The starting design is a nanobody set against a largely helical face of its target, a ferroxidase.

Target sequence: MPNFSEETLVNTLNEILEAELSGVVRYTHYSLMIAGPHRIPLVEFMKAQAVESLDHAQQVGEILTGFGGHPSTKIATVEETYEHGIGKILQESVDHERHAIGLYQNLLSLVEGHSVFLEEFSRNQISTEEQHQLELQKMLRDFG

Starting nanobody: EVQLVESGGGLVQAGGSLRLSCVASGIDISGKFMAWYRQPPGNERDWVATIIGSRIFYADSVKGRFTVSRDNAKNTLYLQMNSLEPEDTATYYCWDFGSEIWGQGTLVTVSS

Here is the predicted structure of the unmutated complex.
């Protein structure tokens, strides 16, 4: 027996969409704030994260509209901390990626056993976000 | 003490190839955020490429011609440079994010 309705699926996907759009804002903001001797490599990394968040938002959006859902215009909260330190920016990035992983895990739990496509999508996104979290954690640890 | 030692530079004709090495000591470079920079004669250092874990980012001017790789067993970062152009003439530097250490550089001269 399927354990989800299309309404529940669309709501879950919209929560993810809102989080991914917040990632575009977050990482774009970070790419503009970074200064100092490691500016250019870190700026390029943050820009890539913003682009990837937009791509993920578009993929999620395509899925939810495929089920007849209306894509949310809300963006999950990006708290303006005015924290310019690279360590703080990296920690905030880790927390954001952890939250995103949780949302995709909820989606996987909803669709597991019911849709090969949505299971594969969910697992791919979780794997990608876990790799990003590991990268950020290594940077945070090494930054010191 | 962290040290980075670049090698592999030299004189090469346009269209040629070189492989640069950056041997690290005092840190384990596995998975770390590292970069290649270059400084053309009389100019500022320019970013070339960055590696973080398995992800690699390239400056537009080198995409498709340069490849970064990392050999964890040898604690060495590589820059494979193909289809070299005179504009690639520079001293190439390896850089580590965590320690903020630069190597001494290795000179690459590309003749027309």
């Amino acid at each position: 027996m399927p354990n989800f309705s299309e309404e529940t699926l669309v709501n879950t996907l919209n929560e993810i969409l809102e989080a991914e759009l917040s990632g575009v804002v977050r990482y774009t903001h970070y790419s503009l704030m970074i200064a100092g001797p490691h500016r250019i490599p870190l700026v390029e990394f943050m820009k890539a994260q913003a682009v990837e968040s937009l791509d993920h938002a578009q993929q999620v959006g395509e899925i939810l509209t495929g089920f007849g859902g209306h894509p949310s215009t809300k963006i999950a909260t990006v708290e303006e901390t005015y924290e310019h330190g690279i360590g703080k920016i990296l920690q905030e990035s880790v927390d954001h990626e952890r939250h995103a992983i949780g949302l995709y895990q909820n989606l996987l739990s909803l669709v597991e056993g019911h849709s090969v496509f949505l299971e594969e999508f969910s697992r791919n996104q979780i794997s990608t976000e876990e790799q990003h979290q590991l990268e950020l954690q290594k940077m945070l640890r090494d930054f010191g | 003490e962290v040290q980075l030692v670049e090698s592999g530079g030299g004189l090469v004709q346009a269209g040629g190839s070189l492989r640069l090495s950056c041997v690290a000591s005092g840190i384990d470079i596995s998975g770390k955020f590292m970069a290649w920079y270059r400084q053309p004669p009389g100019n500022e250092r320019d970013w070339v490429a960055t590696i973080i874990g398995s992800r690699i980012f390239y400056a537009d001017s080198v995409k498709g011609r340069f490849t970064v790789s990392r050999d964890n067993a040898k604690n060495t970062l590589y820059l494979q440079m193909n289809s070299l152009e005179p504009e690639d003439t520079a001293t190439y530097y390896c850089w580590d994010f965590g320690s903020e250490i630069w190597g001494q550089g290795t000179l690459v001269t590309v003749s027309s």

Residues are numbered sequentially along each chain, with no antibody scheme applied. The structures are all computed, and every verdict on binding comes from a prediction about the interface, not from a measurement.

The binder's F33, Y37, T50 and W95 gather around the target's P41, with W47 alongside on I40 and E44. In CDR2, I52 and F57 cover the target's F45, while R55 forms salt bridges with E52 and E135. In CDR3, F97 lies against the target's H38, I86, M139 and F143, and E100 hydrogen-bonds to H38. From CDR1, K32 pairs with the target's D142.

Each variant is compared with the parent, the best design so far. Edits always refer to the binder.

## Enlarging 30 and 98

What happens with S30R in CDR1 and G98Y in CDR3? The variant ranks worse. In the parent, S30 only grazes the target's K138, and G98 its D142. The variant cannot be placed reliably, so its contacts are unknown. Arginine near a lysine could be repelled, and tyrosine may need more room than glycine leaves.

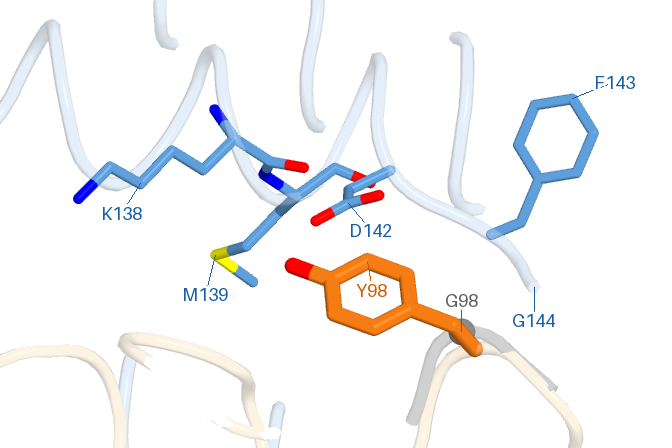
G98Y beside the target's K138, D142 and F143, with the old side chain in gray, the new in orange and target residues in blue. Only one of the repeated predictions is pictured each time, with dashes for its possible hydrogen bonds; the text counts only contacts that most of the models share.

## Aliphatic side chains at 33 and 98

How does F33I in CDR1 fare together with G98L? The predicted effect is negative. The parent's F33 spans the target's P41, L42 and M139, a nonpolar patch suited to a broad ring. Isoleucine may cover it less well, or leucine may crowd D142, but with no dependable model of the complex, both remain guesses.

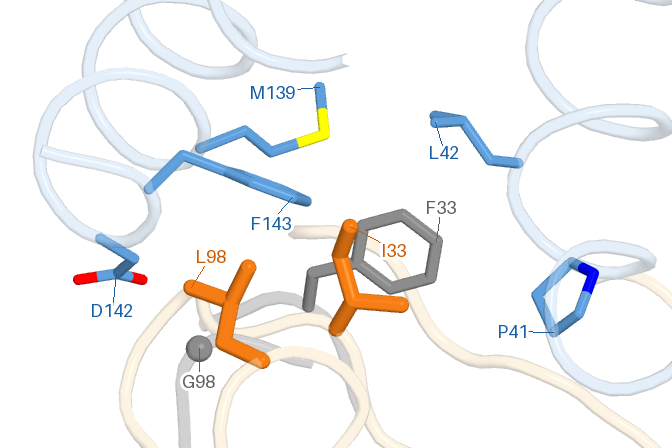
F33I and G98L with the target's P41, L42, M139 and D142.

## Neighbors in CDR1

Is there anything to gain from S30K and G31W? Predicted binding is weaker. Both original residues are small and only brush the target's K138. The edits bring a like charge and a large ring to that edge, and the resulting pose is too uncertain to show whether either is responsible.

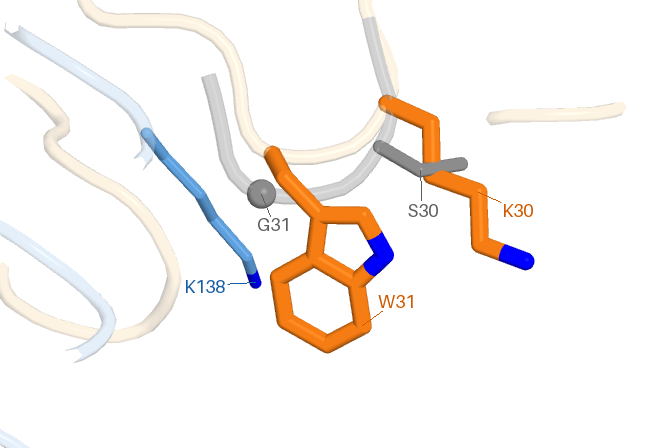
S30K and G31W near the target's K138.

## A glycine and an isomer

What about S30G, paired with I52L in CDR2? The pair is predicted to be deleterious, and no reliable pose emerges. S30 has little contact to lose, whereas the parent's I52 rests against the target's F45, E135 and M139. Leucine branches farther from the backbone and may fit there less well, though glycine could also loosen CDR1.

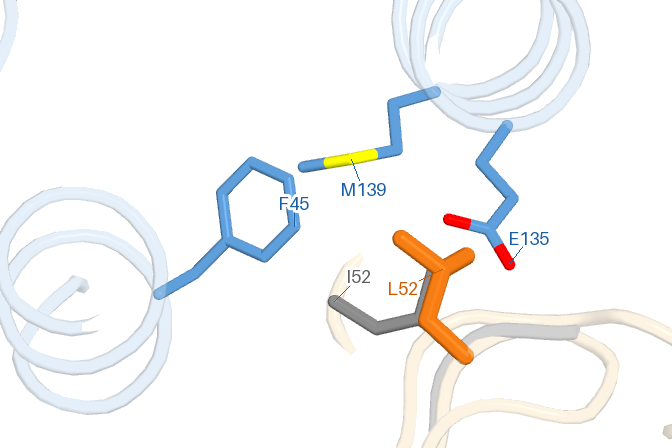
I52L among the target's F45, E135 and M139.

## Leucine at 33, arginine at 98

Does F33L with G98R help? This variant ranks worse. Arginine might in principle pair with the target's D142, but it is a long replacement for glycine, and leucine offers P41, L42 and M139 less surface than the ring does. The model settles on no trustworthy arrangement that could test either idea.

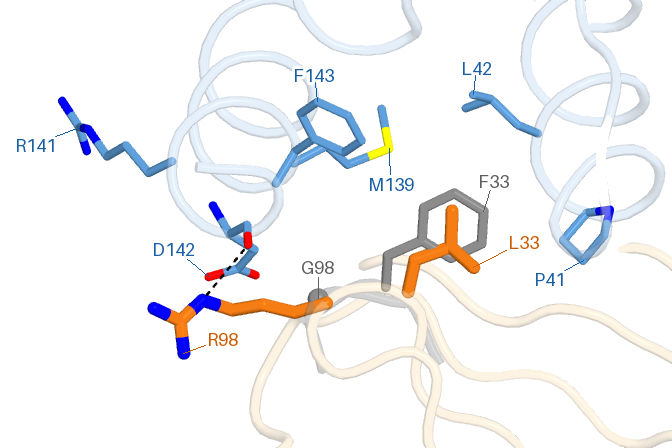
F33L and G98R with the target's P41, M139, R141 and D142.

## Leucine at 33, tyrosine at 100

And if F33L comes with E100Y in CDR3? The combination is predicted to be neutral, and the parent stays. L33 keeps the target's M139 but lets go of P41 and L42. Y100 gives up the hydrogen bond to H38 and merely skims P37, I86 and F143. New contacts from the binder's W47 to P41 and W102 to H38 may compensate. Since leucine is tolerated here, G98R becomes the likelier culprit in the previous variant.

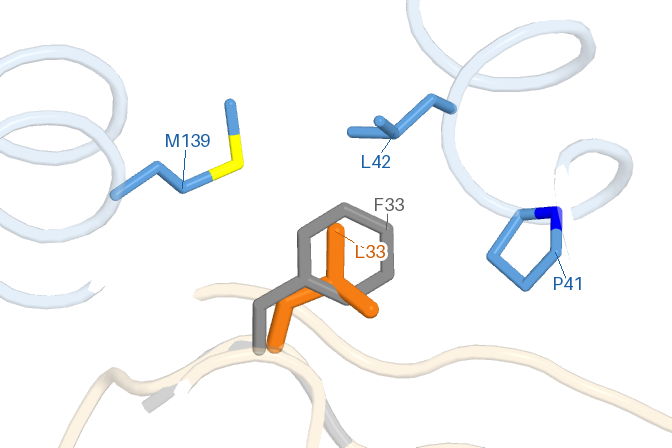
F33L with the target's P41, L42 and M139.

## Edits across CDR1 and CDR3

What comes of combining S30D, G31Y, F97Y and E100L? The predicted effect is negative. Aspartate could complement the target's K138, but tyrosine at 31 adds bulk beside it. F97Y brings a hydroxyl to the mostly nonpolar surroundings of I86, M139 and F143, and E100L removes the group that bonds to H38. The pose is unreliable, so the blame cannot be assigned.

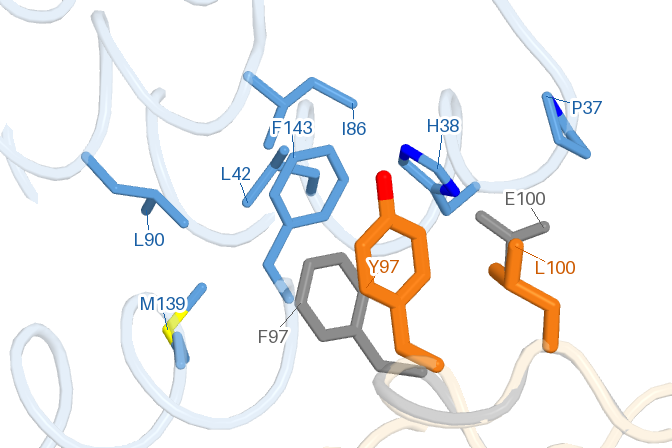
F97Y and E100L, laid onto the parent's pose, with the target's H38, I86, M139 and F143.

## Resizing 35 and 97

How do A35V in CDR1 and F97L in CDR3 compare with the parent? They rank better, and both are carried forward. A35 hardly reaches the target's P41, whereas valine sits against it. L97 retains only F143 of the ring's partners.

Elsewhere, the binder's F33 gains the target's F45 and W47 gains P41, while W95 leaves P41 and K32 keeps only its salt bridge to D142. A snugger fit around the proline is a plausible explanation, though neither edit is tested alone.

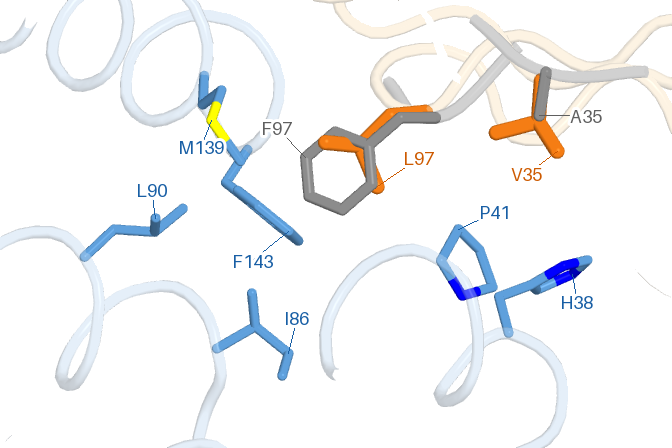
A35V and F97L with the target's H38, P41, M139 and F143.

## Conservative edits in each loop

What follows from K32R, V35A, F57I and G98A? Predicted binding is weaker. R32 keeps the salt bridge to the target's D142 and lies closer along it, and A98 meets the same residue. I57 holds F45 but trades A48 for E44.

A35 still contacts P41, as the binder's T50 and W95 now do, and Y37 bonds to the target's H38 backbone. These contacts do not readily explain the decline, though the lost valine or the shape of isoleucine may matter.

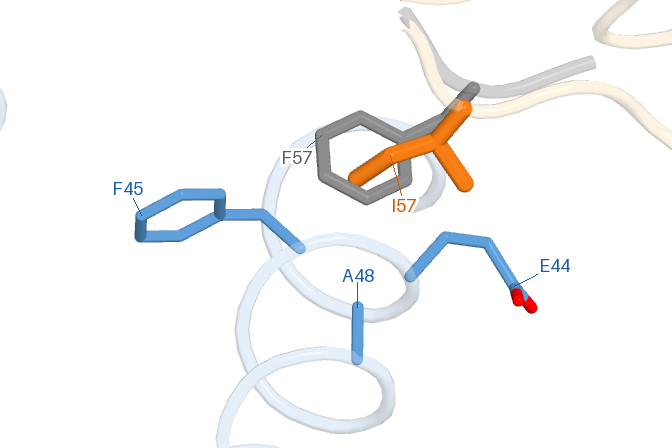
F57I with the target's E44, F45 and A48.

## Polar replacements

Do S30Q, T50S, R55H and W95Y shift the ranking? It stays about level, and none is kept. Q30 finds no lasting partner, and S50, like threonine, is barely within reach of the target's P41. H55 replaces the salt bridges to E52 and E135 with hydrogen bonds and loses Q49 and H132, while Y95 adds a hydrogen bond to H38. The binder's F57 gains E44 and Y37 loses P41. Gains and losses may simply cancel.

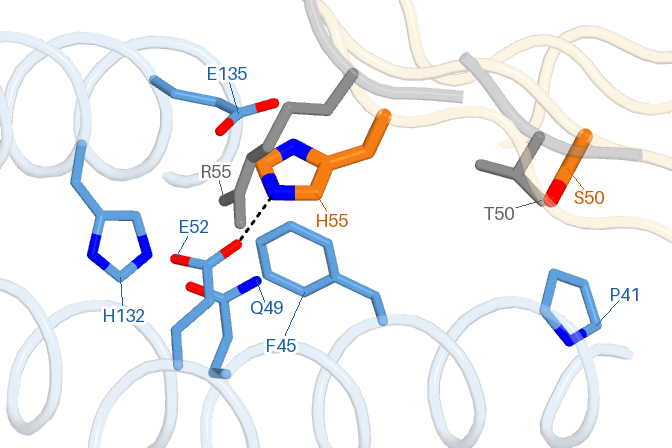
R55H and T50S with the target's P41, Q49, E52 and E135.

## Trimming 52 and 57, extending 32 and 98

Where do K32R, I52V, F57L and G98A lead? The set is predicted to be beneficial and becomes the parent. R32 and A98 again settle against the target's D142, with the salt bridge intact. V52 keeps the nonpolar F45 and M139 while releasing the charged E135, and L57 preserves both F45 and A48.

K32R and G98A also appear in a variant that ranks worse, so the difference between the two lies in valine at 35, valine at 52, leucine at 57, or some combination.

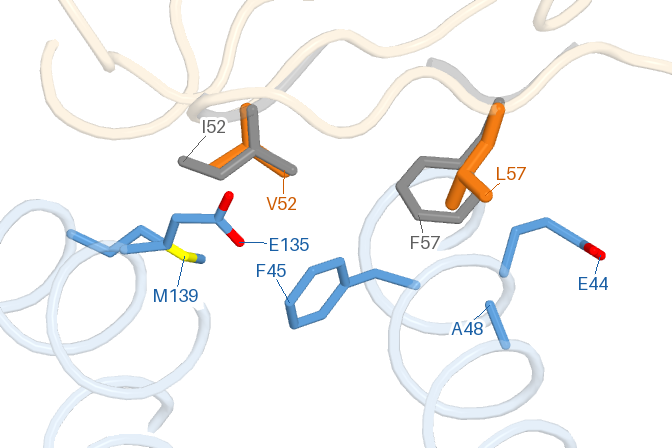
I52V and F57L with the target's F45, A48, E135 and M139.

## Branched side chains at 33 and 54

What does F33I do alongside S54L in CDR2? The variant ranks far worse, with no credible pose. The parent's F33 now covers the target's P41, L42, F45 and M139, so there is much to lose. S54 sits lightly by the polar Q131 and E135, an unpromising place for leucine. Both variants carrying F33I fall behind, which casts suspicion on it, though it never appears alone.

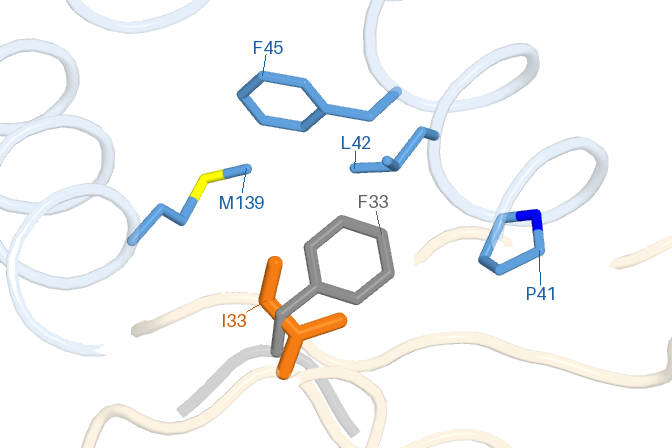
F33I with the target's P41, L42, F45 and M139.

## Reworking CDR2, with valine at 98

How are T50V, V52R, S54G and A98V received? The predicted effect is strongly negative, and the binder's placement becomes uncertain. T50 and S54 make only faint contact in the parent. V52, however, lies against the target's F45 and M139, where a long, charged arginine seems a poor match. Valine at 98 may also be too wide beside D142.

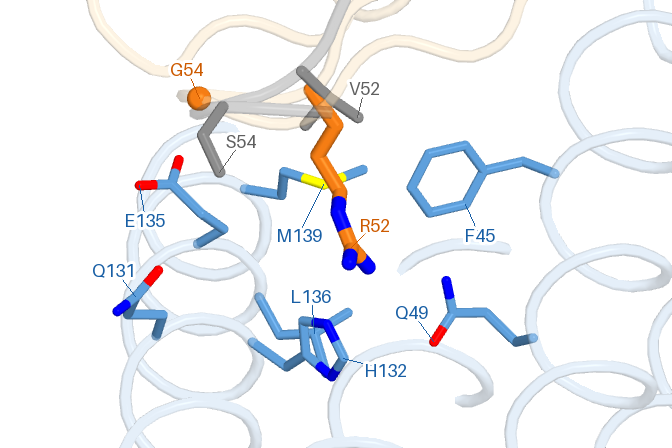
V52R and S54G with the target's F45, Q131, E135 and M139.

## Aspartate and proline

What is the effect of L57D with L97P? Predicted binding is much weaker. D57 is left only skimming the target's F45 and A48, and it brings a negative charge near E44. P97 keeps F143 and gains H38, including a backbone hydrogen bond, but loses L42.

The binder's W102 also leaves H38. New backbone bonds from F33 to D142 and R55 to F45 do not rescue the variant, perhaps because they cannot replace the lost nonpolar cover.

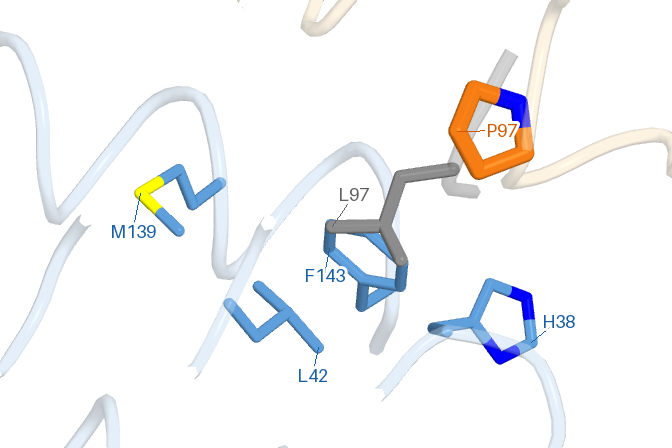
L97P with the target's H38, L42, M139 and F143.

## Histidine and lysine

Is V52H with A98K a good trade? It is predicted to be strongly deleterious. H52 bonds to the backbone of the target's E135 and keeps M139, but abandons F45. K98 forms a salt bridge with D142, yet the binder's R32 loses that residue altogether, and R55 loses its bridge to E135. The new polar contacts appear to displace existing ones.

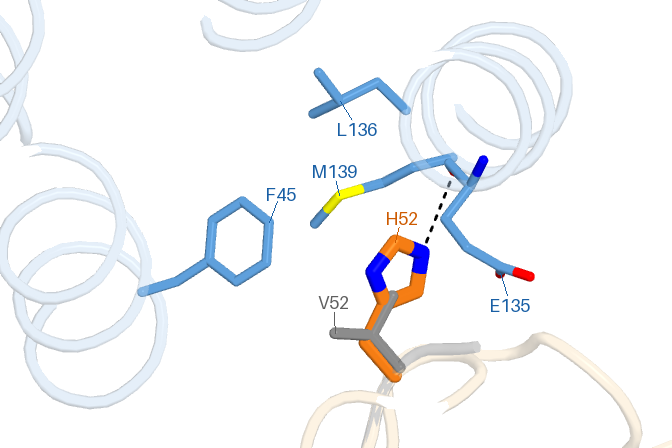
V52H with the target's F45, E135 and M139.

## Hydrophobic edits in CDR2

How does the design respond to R55F and L57V? It ranks far worse. The parent's R55 hydrogen-bonds to the target's Q49 and H132 and pairs with E52 and E135, whereas phenylalanine retains only the contact with F45. The shorter V57 loses F45 and scarcely reaches E44 or A48. Both losses probably count, and the earlier neutral variant with histidine suggests that 55 needs polar bonding more than arginine specifically.

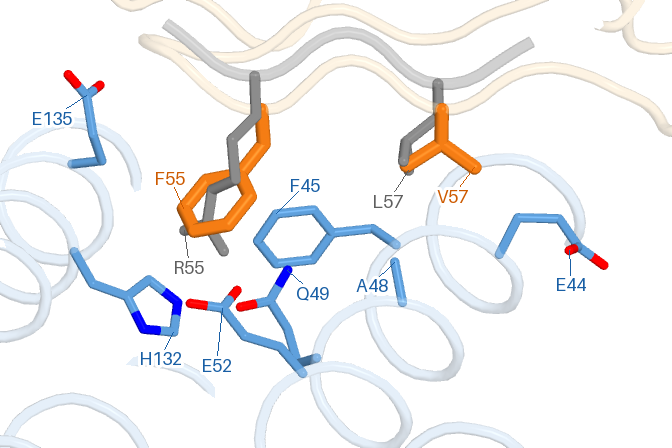
R55F and L57V with the target's F45, A48, Q49, E52 and E135.

## Smaller residues at 56 and 95

What about I56T in CDR2 with W95L in CDR3? The predicted effect is positive, and both edits are kept. Position 56 has no persistent target contact before or after, and L95 gives up the tryptophan's contact with the target's H38. Meanwhile, the binder's F33 gains F143 and E100 comes to rest against H38. Removing the large ring may let its neighbors settle, but the edited residues' own contacts do not explain the gain.

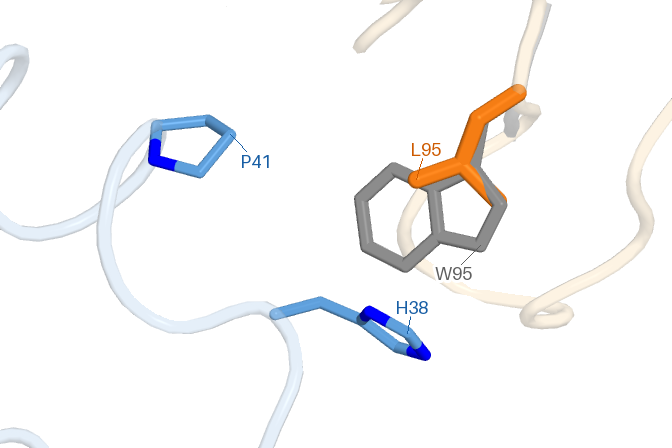
W95L with the target's H38 and P41.

## The resulting design

The best design overall carries K32R, A35V, I52V, I56T, F57L, W95L, F97L and G98A. It ranks far better than the start, and its interface is predicted with confidence.

Final nanobody: EVQLVESGGGLVQAGGSLRLSCVASGIDISGRFMVWYRQPPGNERDWVATIVGSRTLYADSVKGRFTVSRDNAKNTLYLQMNSLEPEDTATYYCLDLASEIWGQGTLVTVSS

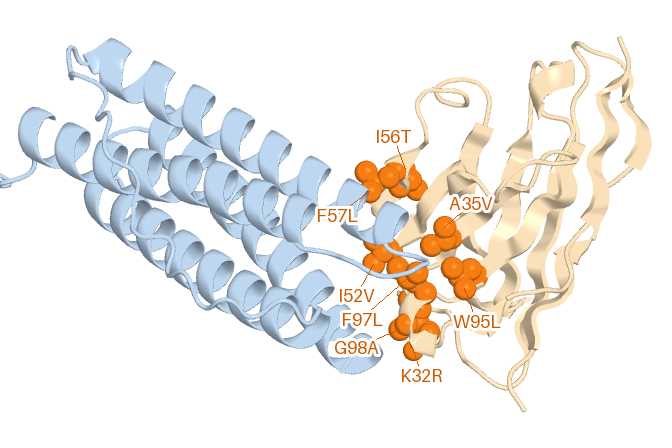
The final complex, with the target in pale blue, the binder in pale orange and side chains that differ from the start as orange spheres.

What does this target want from a binder? The predictions favor close nonpolar cover of its P41, L42, F45, M139 and F143. The binder's F33 touches all of these, while V35, Y37 and W47 surround P41. Modest aliphatic residues complete the patch, with V52 and L57 on F45 and L97 on L42 and F143. The target's H38 is held by L97, E100 and W102, and position 95 does not need a ring.

At the rim, the predictions favor polar partners: the binder's R32 for the target's D142, S54 for E135, and R55 for Q49, E52 and H132. Position 98 does best when small, as glycine or alanine.

They disfavor variants with larger residues at 31 or 98, isoleucine at 33, arginine or histidine at 52, aspartate or valine at 57, or phenylalanine at 55. Because every edit comes with others, these warnings are inferences about single positions, and they are firmest where the pattern repeats, as at 52 and 98.